User: The target is a DJ-1/PfpI family protein from Actinomycetes.

Target sequence: MTYEVVVGHVRRLARESRRVASVCTGAAVLAAAGLLDGRRASTHWQFAHTLAARHPEIDVDSRPIFIRDGNVTTAAGVTSALDVTLAFIEEDHGPALARQVARNLVTYLQRPGNQAQMSMFTEGPPPTCSPPRRCR

Starting minibinder: SKIVDIFIEFDGDDDDDDDDDYGAVVYFIKDDGTVVEIRTSPMDAAFFKLLFLLMRNPNIPMIITHVFGNDLITITKDKDGNIKISREKLN

Modelled complex:
């Protein structure tokens, strides 16, 4: 699939969305789709100057780890994307659950030694089984 | 087809000296029983797990674009609650 076809799909899907976000250089796709025009936006710090040069209509600011501008949120990297996701959980479920999820996330990222038993949350149906196949 | 579940597998001990950027595998389970497998960092895996938890709850249509390595990963939830993921190489 060509880059321009992907950008077209993103633009169409974003029109149908109430929440639009990017992580790292995924902001470049939002910019190409016109979704950052007239907004403040963040991206990976190594790409920020390039994004600003290509899109003078965007107020690029690489200092914040993420920026929310209306229904569009841009996260500079995956660490800030975790913060964005927690902010959305707080918005949708309230601060108590968001704090519990954040505490569980710290333990999860300390790399427990048991891969088969990884769970950040106890609610929801149990997994049915192991994945049926791995692709290499 | 739509994503109905997610599993994460870590490569184990931190002492491996392997590239930490690829220390996890994320399995997105589709409703037809097939699986999308993405090898990525433990941090990205945590992000995907957290994001899937977010997306199971109320019908807020959303789109997220993420780049890891040379892959553009697009995750959407449509107005009917269907979660979809795509992966495209950037060149």
């Amino acid at each position: 699939m060509t880059y321009e076809v992907v950008v077209g799909h993103v633009r169409r899907l974003a029109r149908e969305s109430r929440r639009v976000a990017s992580v790292c250089t995924g902001a470049a796709v939002l910019a190409a789709a016109g979704l950052l025009d007239g907004r403040r936006a963040s991206t990976h710090w190594q790409f920020a100057h390039t994004l600003a040069a290509r899109h003078p209509e965007i107020d690029v600011d690489s200092r914040p780890i993420f920026i929310r501008d209306g229904n569009v949120t841009t996260a500079a990297g995956v660490t800030s994307a975790l913060d964005v996701t927690l902010a959305f959980i707080e918005e949708d479920h309230g601060p108590a659950l968001a704090r519990q999820v954040a505490r569980n996330l710290v333990t999860y990222l300390q790399r427990p030694g048991n891969q088969a038993q990884m769970s950040m949350f106890t609610e929801g149906p149990p997994p049915t089984c192991s994945p049926p196949r791995r692709c290499r | 087809s739509k994503i109905v579940d997610i599993f994460i597998e870590f490569d184990g001990d931190d002492d491996d000296d392997d590239d930490d950027d690829y220390g996890a595998v994320v399995y997105f389970i589709k409703d037809d029983g097939t699986v999308v497998e993405i090898r990525t960092s433990p941090m990205d895996a945590a992000f995907f797990k957290l994001l899937f938890l977010l997306m199971r709850n109320p019908n807020i249509p959303m789109i997220i674009t993420h780049v890891f390595g040379n892959d553009l990963i697009t995750i959407t939830k449509d107005k009917d609650g269907n979660i979809k993921i795509s992966r495209e190489k950037l060149n």

All structures and binding outcomes here are model predictions, not experimental findings.

What does arginine in place of the binder's loop residue Ile60 do?

Model: The design ranks far worse than the start, which remains the current lead. Ile60 rests against the target's Arg19, so arginine may bring repulsion, but the model cannot place this binder reliably.

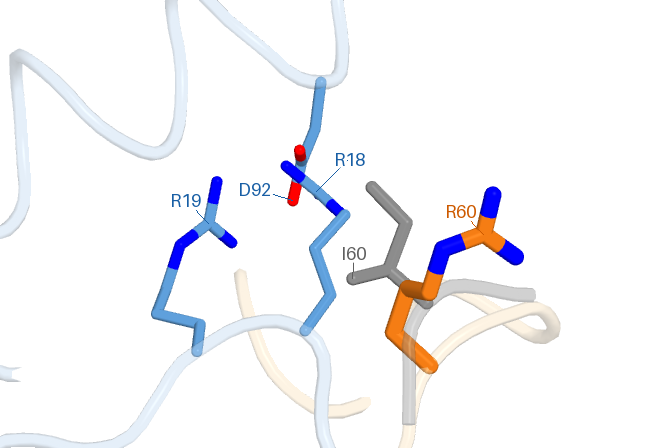
Arginine in place of Ile60 near the target's Arg18, Arg19 and Asp92, with old side chains gray, new ones orange and target residues blue. These views use one predicted model apiece and draw its polar contacts as dashes; only those that persist from model to model count as bonds in the text.

User: What about phenylalanine in place of Lys49 and alanine in place of Leu54, both helical, with glutamine in place of strand residue Glu88?

Model: Binding is predicted to be greatly impaired. Phe49 gains the target's Met118 and Phe121, and Gln88 stays by its Met1 and Val6. Ala54, however, keeps only Ile89 of the target's Thr85, Phe88 and Ile89. Lost packing may contribute, though no swap is isolated.

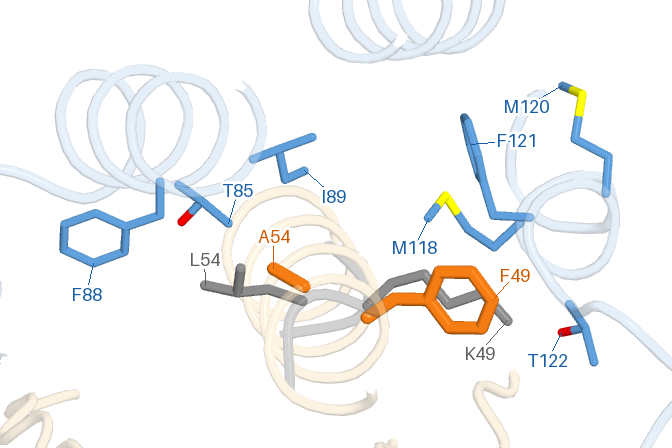
The swaps at 49 and 54, with the target's Thr85, Phe88, Ile89, Met118 and Phe121.

User: And glutamate in place of Asp19?

Model: It ranks about the same, so the start stays. Neither acid makes lasting target contact from this binder loop.

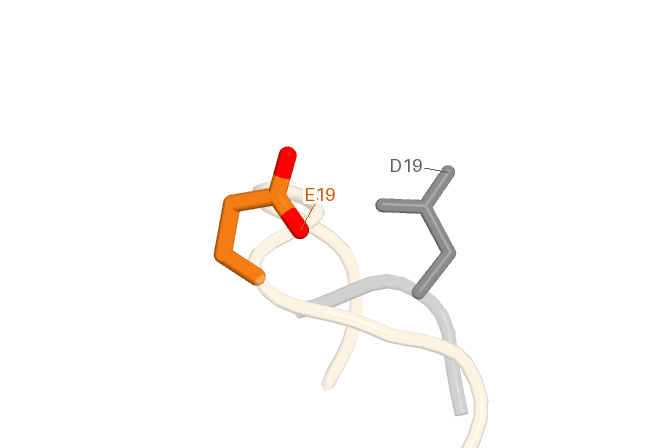
Glutamate in place of Asp19, with the old binder overlaid on the new pose and no target residue close enough to draw.

User: Suppose arginine goes in place of both Asn57 and Ile60, and valine in place of Thr65?

Model: This design ranks better and becomes the current lead. The pose shifts, and in the binder's loop Arg57 forms a salt bridge with the target's Glu123, while Arg60 forms one with its Asp92 despite the nearby positive Arg19.

Val65 lies on the strand that pairs with the target's Ala21 and Val23. It keeps those backbone hydrogen bonds, loses one to the target's Gly26, and adds Val29 and Leu30 to its contact with Val10, a nonpolar patch that plausibly suits valine. Arg60 alone fared badly, so context matters, but neither companion can be credited individually.

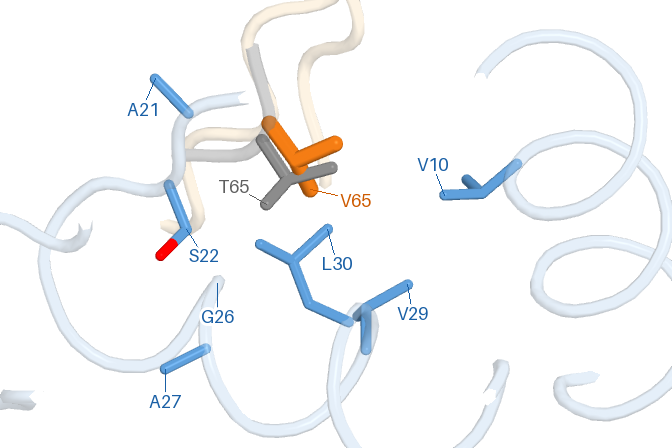
Valine in place of Thr65, with the target's Val10, Gly26, Val29 and Leu30.

User: How about valine in place of Met62, serine in place of Val65 and valine in place of Thr74, all on strands?

Model: By the model, this design is much less likely to bind, and its pose is uncertain. In the current lead, Met62 lies against the target's Arg19, and Thr74 only grazes its Val10. Small, polar serine may poorly fill Val65's nonpolar site, though the swaps cannot be separated.

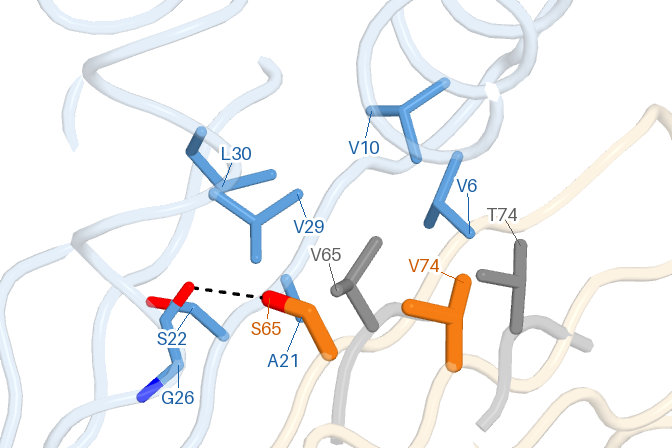
The swaps at 65 and 74, with the target's Val6, Val10, Val29 and Leu30.

User: What happens with phenylalanine in place of His66?

Model: It ranks far worse, and no reliable pose emerges. His66, on the pairing strand, touches the target's Val23 and Cys24. A larger ring without hydrogen-bonding groups may fit poorly there.

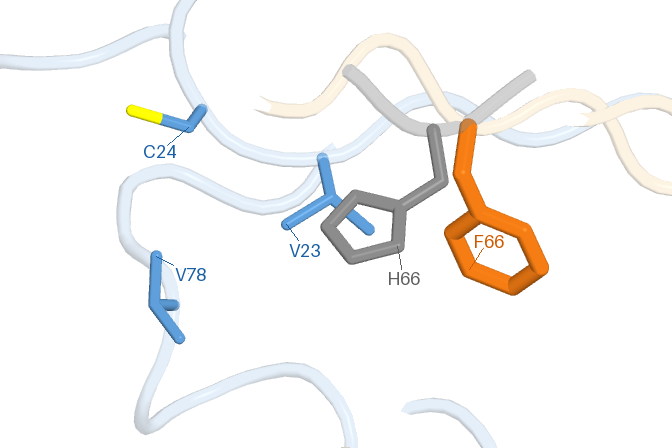
Phenylalanine in place of His66, with the target's Val23, Cys24 and Val78.

User: And glutamate in place of Phe7, on the first strand?

Model: Predicted binding is essentially unchanged, and the current lead stays. Contact with the target's Pro131 disappears, suggesting that it is dispensable.

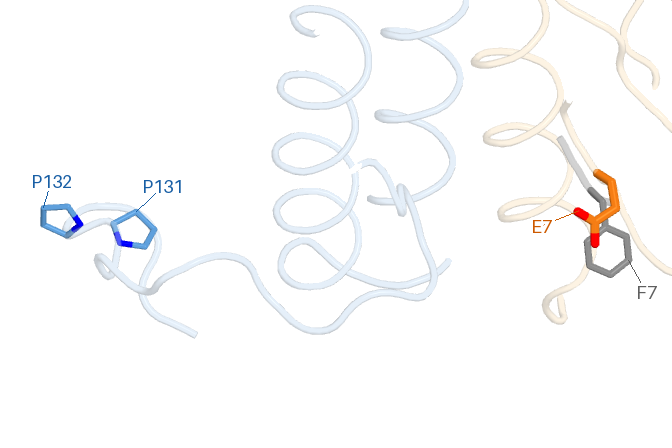
Glutamate in place of Phe7, with the target's Pro131 and Pro132.

User: What of tyrosine in place of Phe10, lysine in place of Arg60 and alanine in place of Met62?

Model: Together they are predicted to impair binding severely, leaving no dependable pose. Tyrosine adds a hydroxyl where the first strand meets the target's Tyr108, lysine alters the group bridging to its Asp92, and alanine shortens the side chain against its Arg19. Any could be responsible.

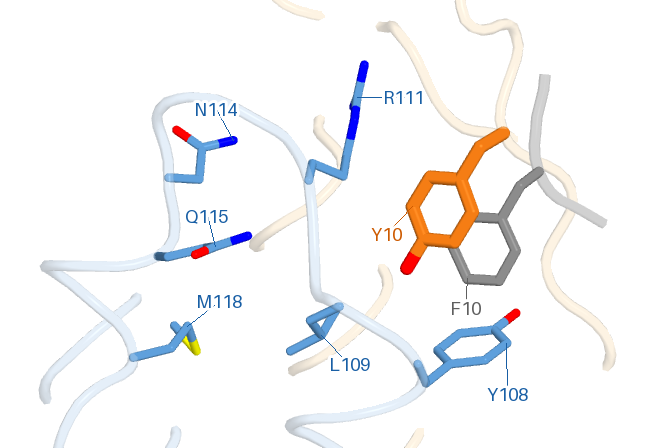
Tyrosine in place of Phe10, with the target's Tyr108, Asn114 and Gln115.

User: How does glutamate in place of Leu54 fare?

Model: It ranks level with the current lead and is not kept. In a shifted pose, Glu54 loses the target's Thr85 and Phe88 and sits near its negative Asp92, but keeps Ile89 and hydrogen-bonds to His93. Leucine's full packing therefore seems optional in this design.

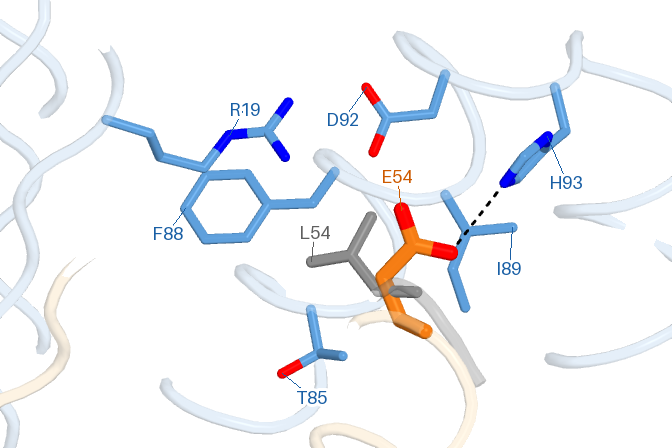
Glutamate in place of Leu54, with the target's Thr85, Phe88, Ile89, Asp92 and His93.

User: Consider tyrosine in place of Pro42, tryptophan in place of Met43 and phenylalanine in place of Leu72.

Model: That design ranks worse. On the helix, Tyr42 loses proline's backbone hydrogen bond to the target's Tyr108, while Trp43 adds the target's Thr79 to Val78, Leu82 and Leu109. On its strand, Phe72 gains the target's Tyr3. These mixed changes do not clearly explain the decline.

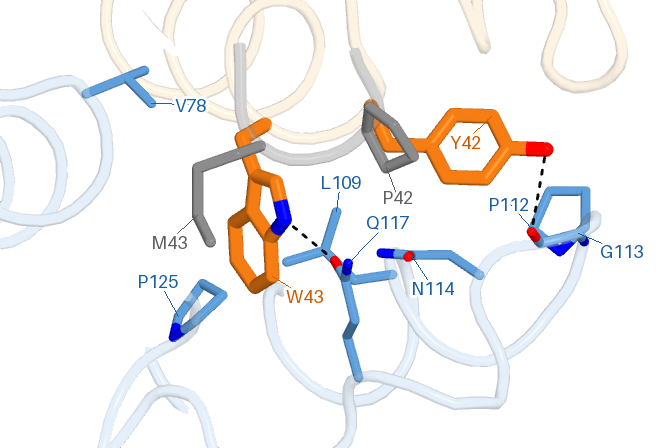
The swaps at 42 and 43, with the target's Val78, Leu109, Pro112 and Asn114.

User: What about phenylalanine in place of Leu50, glutamine in place of Leu54 and tyrosine in place of Leu90?

Model: The model finds binding far less likely and cannot settle on a pose. Helical Leu50 sits against the target's Thr85, Leu86 and Phe121, and loop residue Leu90 against its Tyr3. Since position 54 tolerates glutamate, crowding by a new ring is a reasonable but unproven suspect.

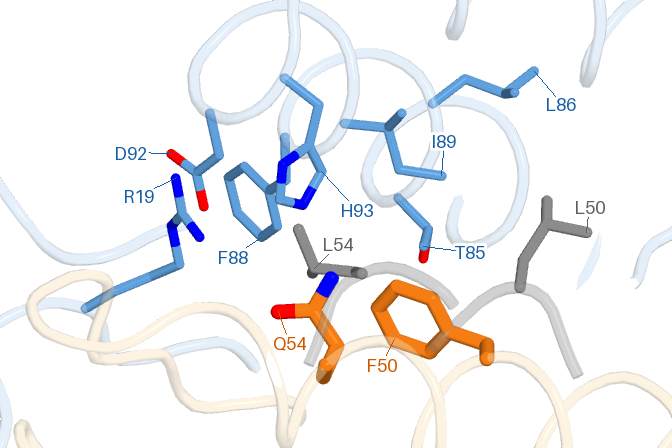
The swaps at 50 and 54 overlaid on the earlier design's pose, with the target's Thr85, Leu86, Phe88 and Ile89.

User: And tyrosine in place of Leu72 alone?

Model: The design ranks far worse. Leucine nestles against the target's Val6 and Val29, whereas tyrosine only brushes Val6. The salt bridge from binder Arg60 to target Asp92 also goes. A hydroxyl-bearing ring may be ill suited to this nonpolar spot.

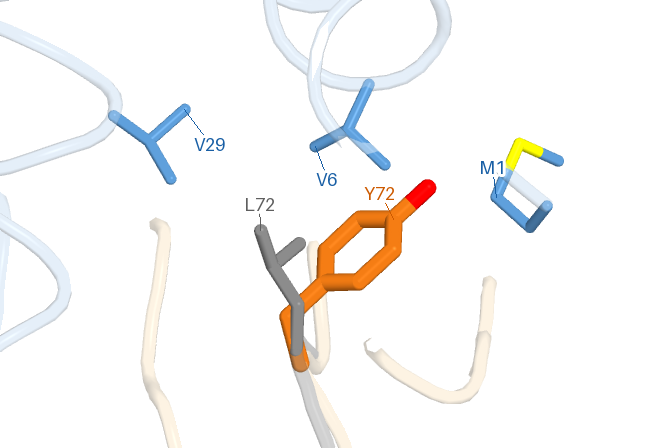
Tyrosine in place of Leu72, with the target's Met1, Val6 and Val29.

User: What does phenylalanine in place of Leu53 do?

Model: It is predicted to improve binding, and this design becomes the current lead. From the helix, leucine reaches only the target's Phe121, while phenylalanine also reaches Ile89, Leu97 and Val101. The ring probably fills a hydrophobic pocket more completely. Binder Pro58 also gains a backbone hydrogen bond to target His93.

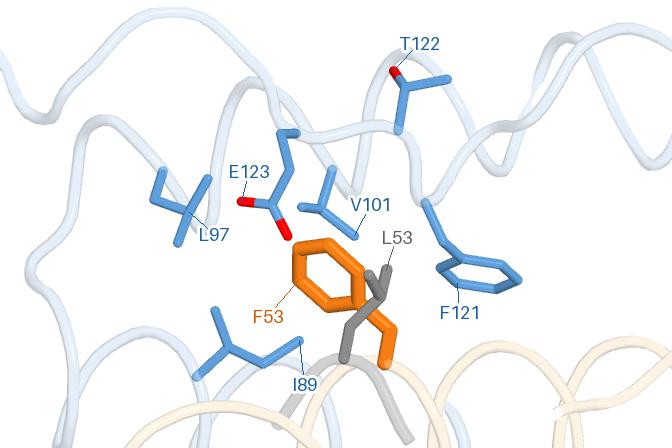
Phenylalanine in place of Leu53, with the target's Ile89, Leu97, Val101 and Phe121.

User: How about lysine in place of both Pro42 and Asn59, with phenylalanine in place of His66?

Model: This ranks far below the current lead. Lys42 hardly meets the target, and Lys59 loses asparagine's hydrogen bond to its Asp92. As the pose shifts, Phe66 trades the target's Val23 and Cys24 for Ala21, and binder Phe47 loses the target's Val23 and Val78. Phe66 is a likely contributor, given its result alone.

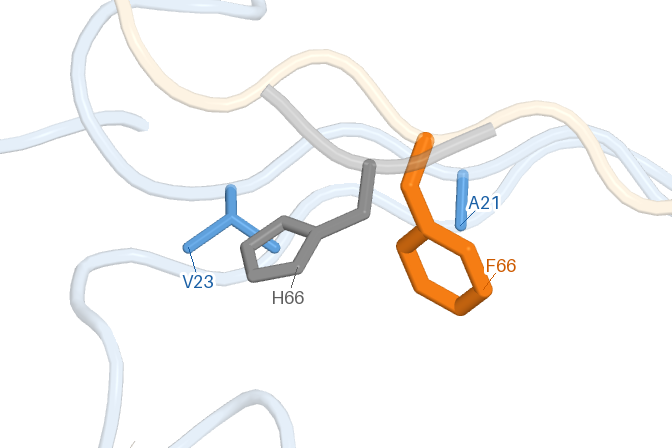
Phenylalanine in place of His66, with the old binder overlaid on the new pose and the target's Ala21 and Val23.

User: And leucine in place of Ile63, on the pairing strand?

Model: The ranking barely moves, so Ile63 stays. Leucine loses the target's Val10 but retains Leu13, Ala14, Val20 and the backbone bonds to Arg19 and Ala21, which apparently suffices.

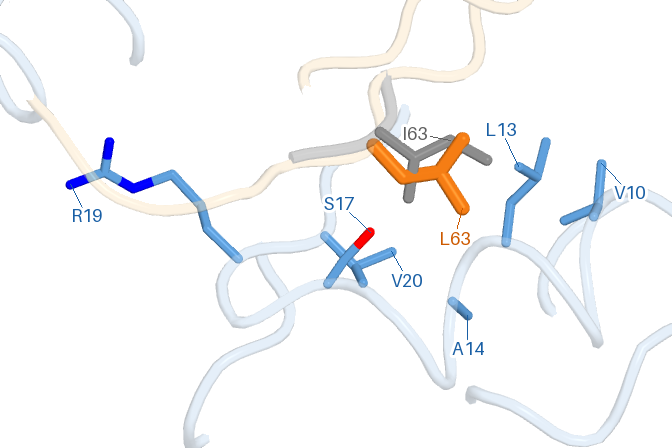
Leucine in place of Ile63, with the target's Val10, Leu13, Ala14 and Val20.

User: What about alanine in place of Ile8, serine in place of Asp44 and phenylalanine in place of Leu72?

Model: By the model, binding is about as likely as before, and none is kept. Strand position 8 only skims the target's Tyr108 either way, and helical Ser44 loosens contact with its Val78. Phe72 exchanges the target's Val6 for Tyr3 and keeps Val29, hinting that tyrosine's trouble here is its hydroxyl.

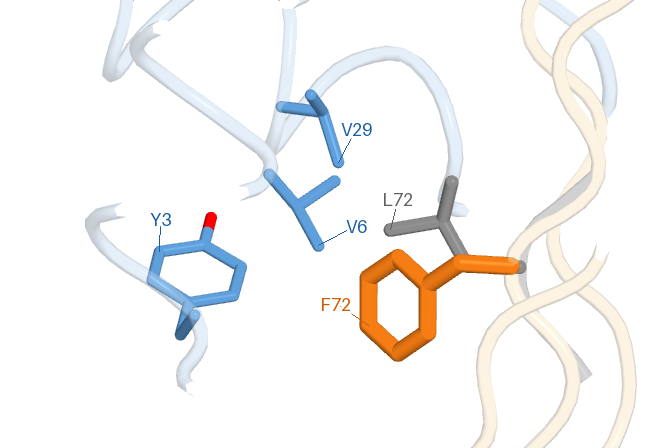
Phenylalanine in place of Leu72, with the target's Tyr3, Val6 and Val29.

User: Which design is best overall, and what does this target want?

Model: The design carrying Phe53, Arg57, Arg60 and Val65 is best, ranking better than the start with a confidently predicted interface.

Its sequence: SKIVDIFIEFDGDDDDDDDDDYGAVVYFIKDDGTVVEIRTSPMDAAFFKLLFFLMRRPNRPMIIVHVFGNDLITITKDKDGNIKISREKLN

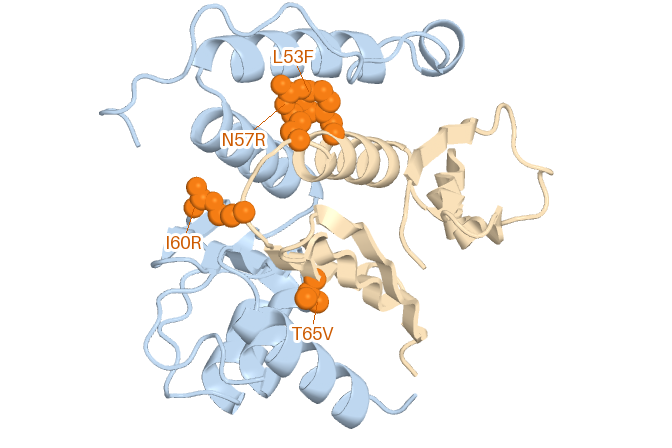
The whole final complex, with the target pale blue, the binder pale orange and changed side chains as orange spheres.

The predictions favor a binder whose residues 61 to 65 pair backbone to backbone with the target's Arg18 to Val23. That strand suits aliphatic side chains at 63 and 65, and histidine at 66. Nearby, binder position 72 suits leucine and appears to tolerate phenylalanine.

On the binder's helix, they favor hydrophobic Met43, Phe47 and Leu50 along the target's Val78 to Ile89, and especially phenylalanine at 53, reaching the target's Leu97 and Val101. In the adjoining loop, Asn59 and Arg60 make polar contacts with the target's Asp92. Binder positions 7, 19 and 54 each accept glutamate.

They argue against phenylalanine at 66, tyrosine at 72, and arginine at 60 without its accompanying swaps. Shortening Met62, serine at 65 and phenylalanine at 50 also look risky, though each appears only in combination.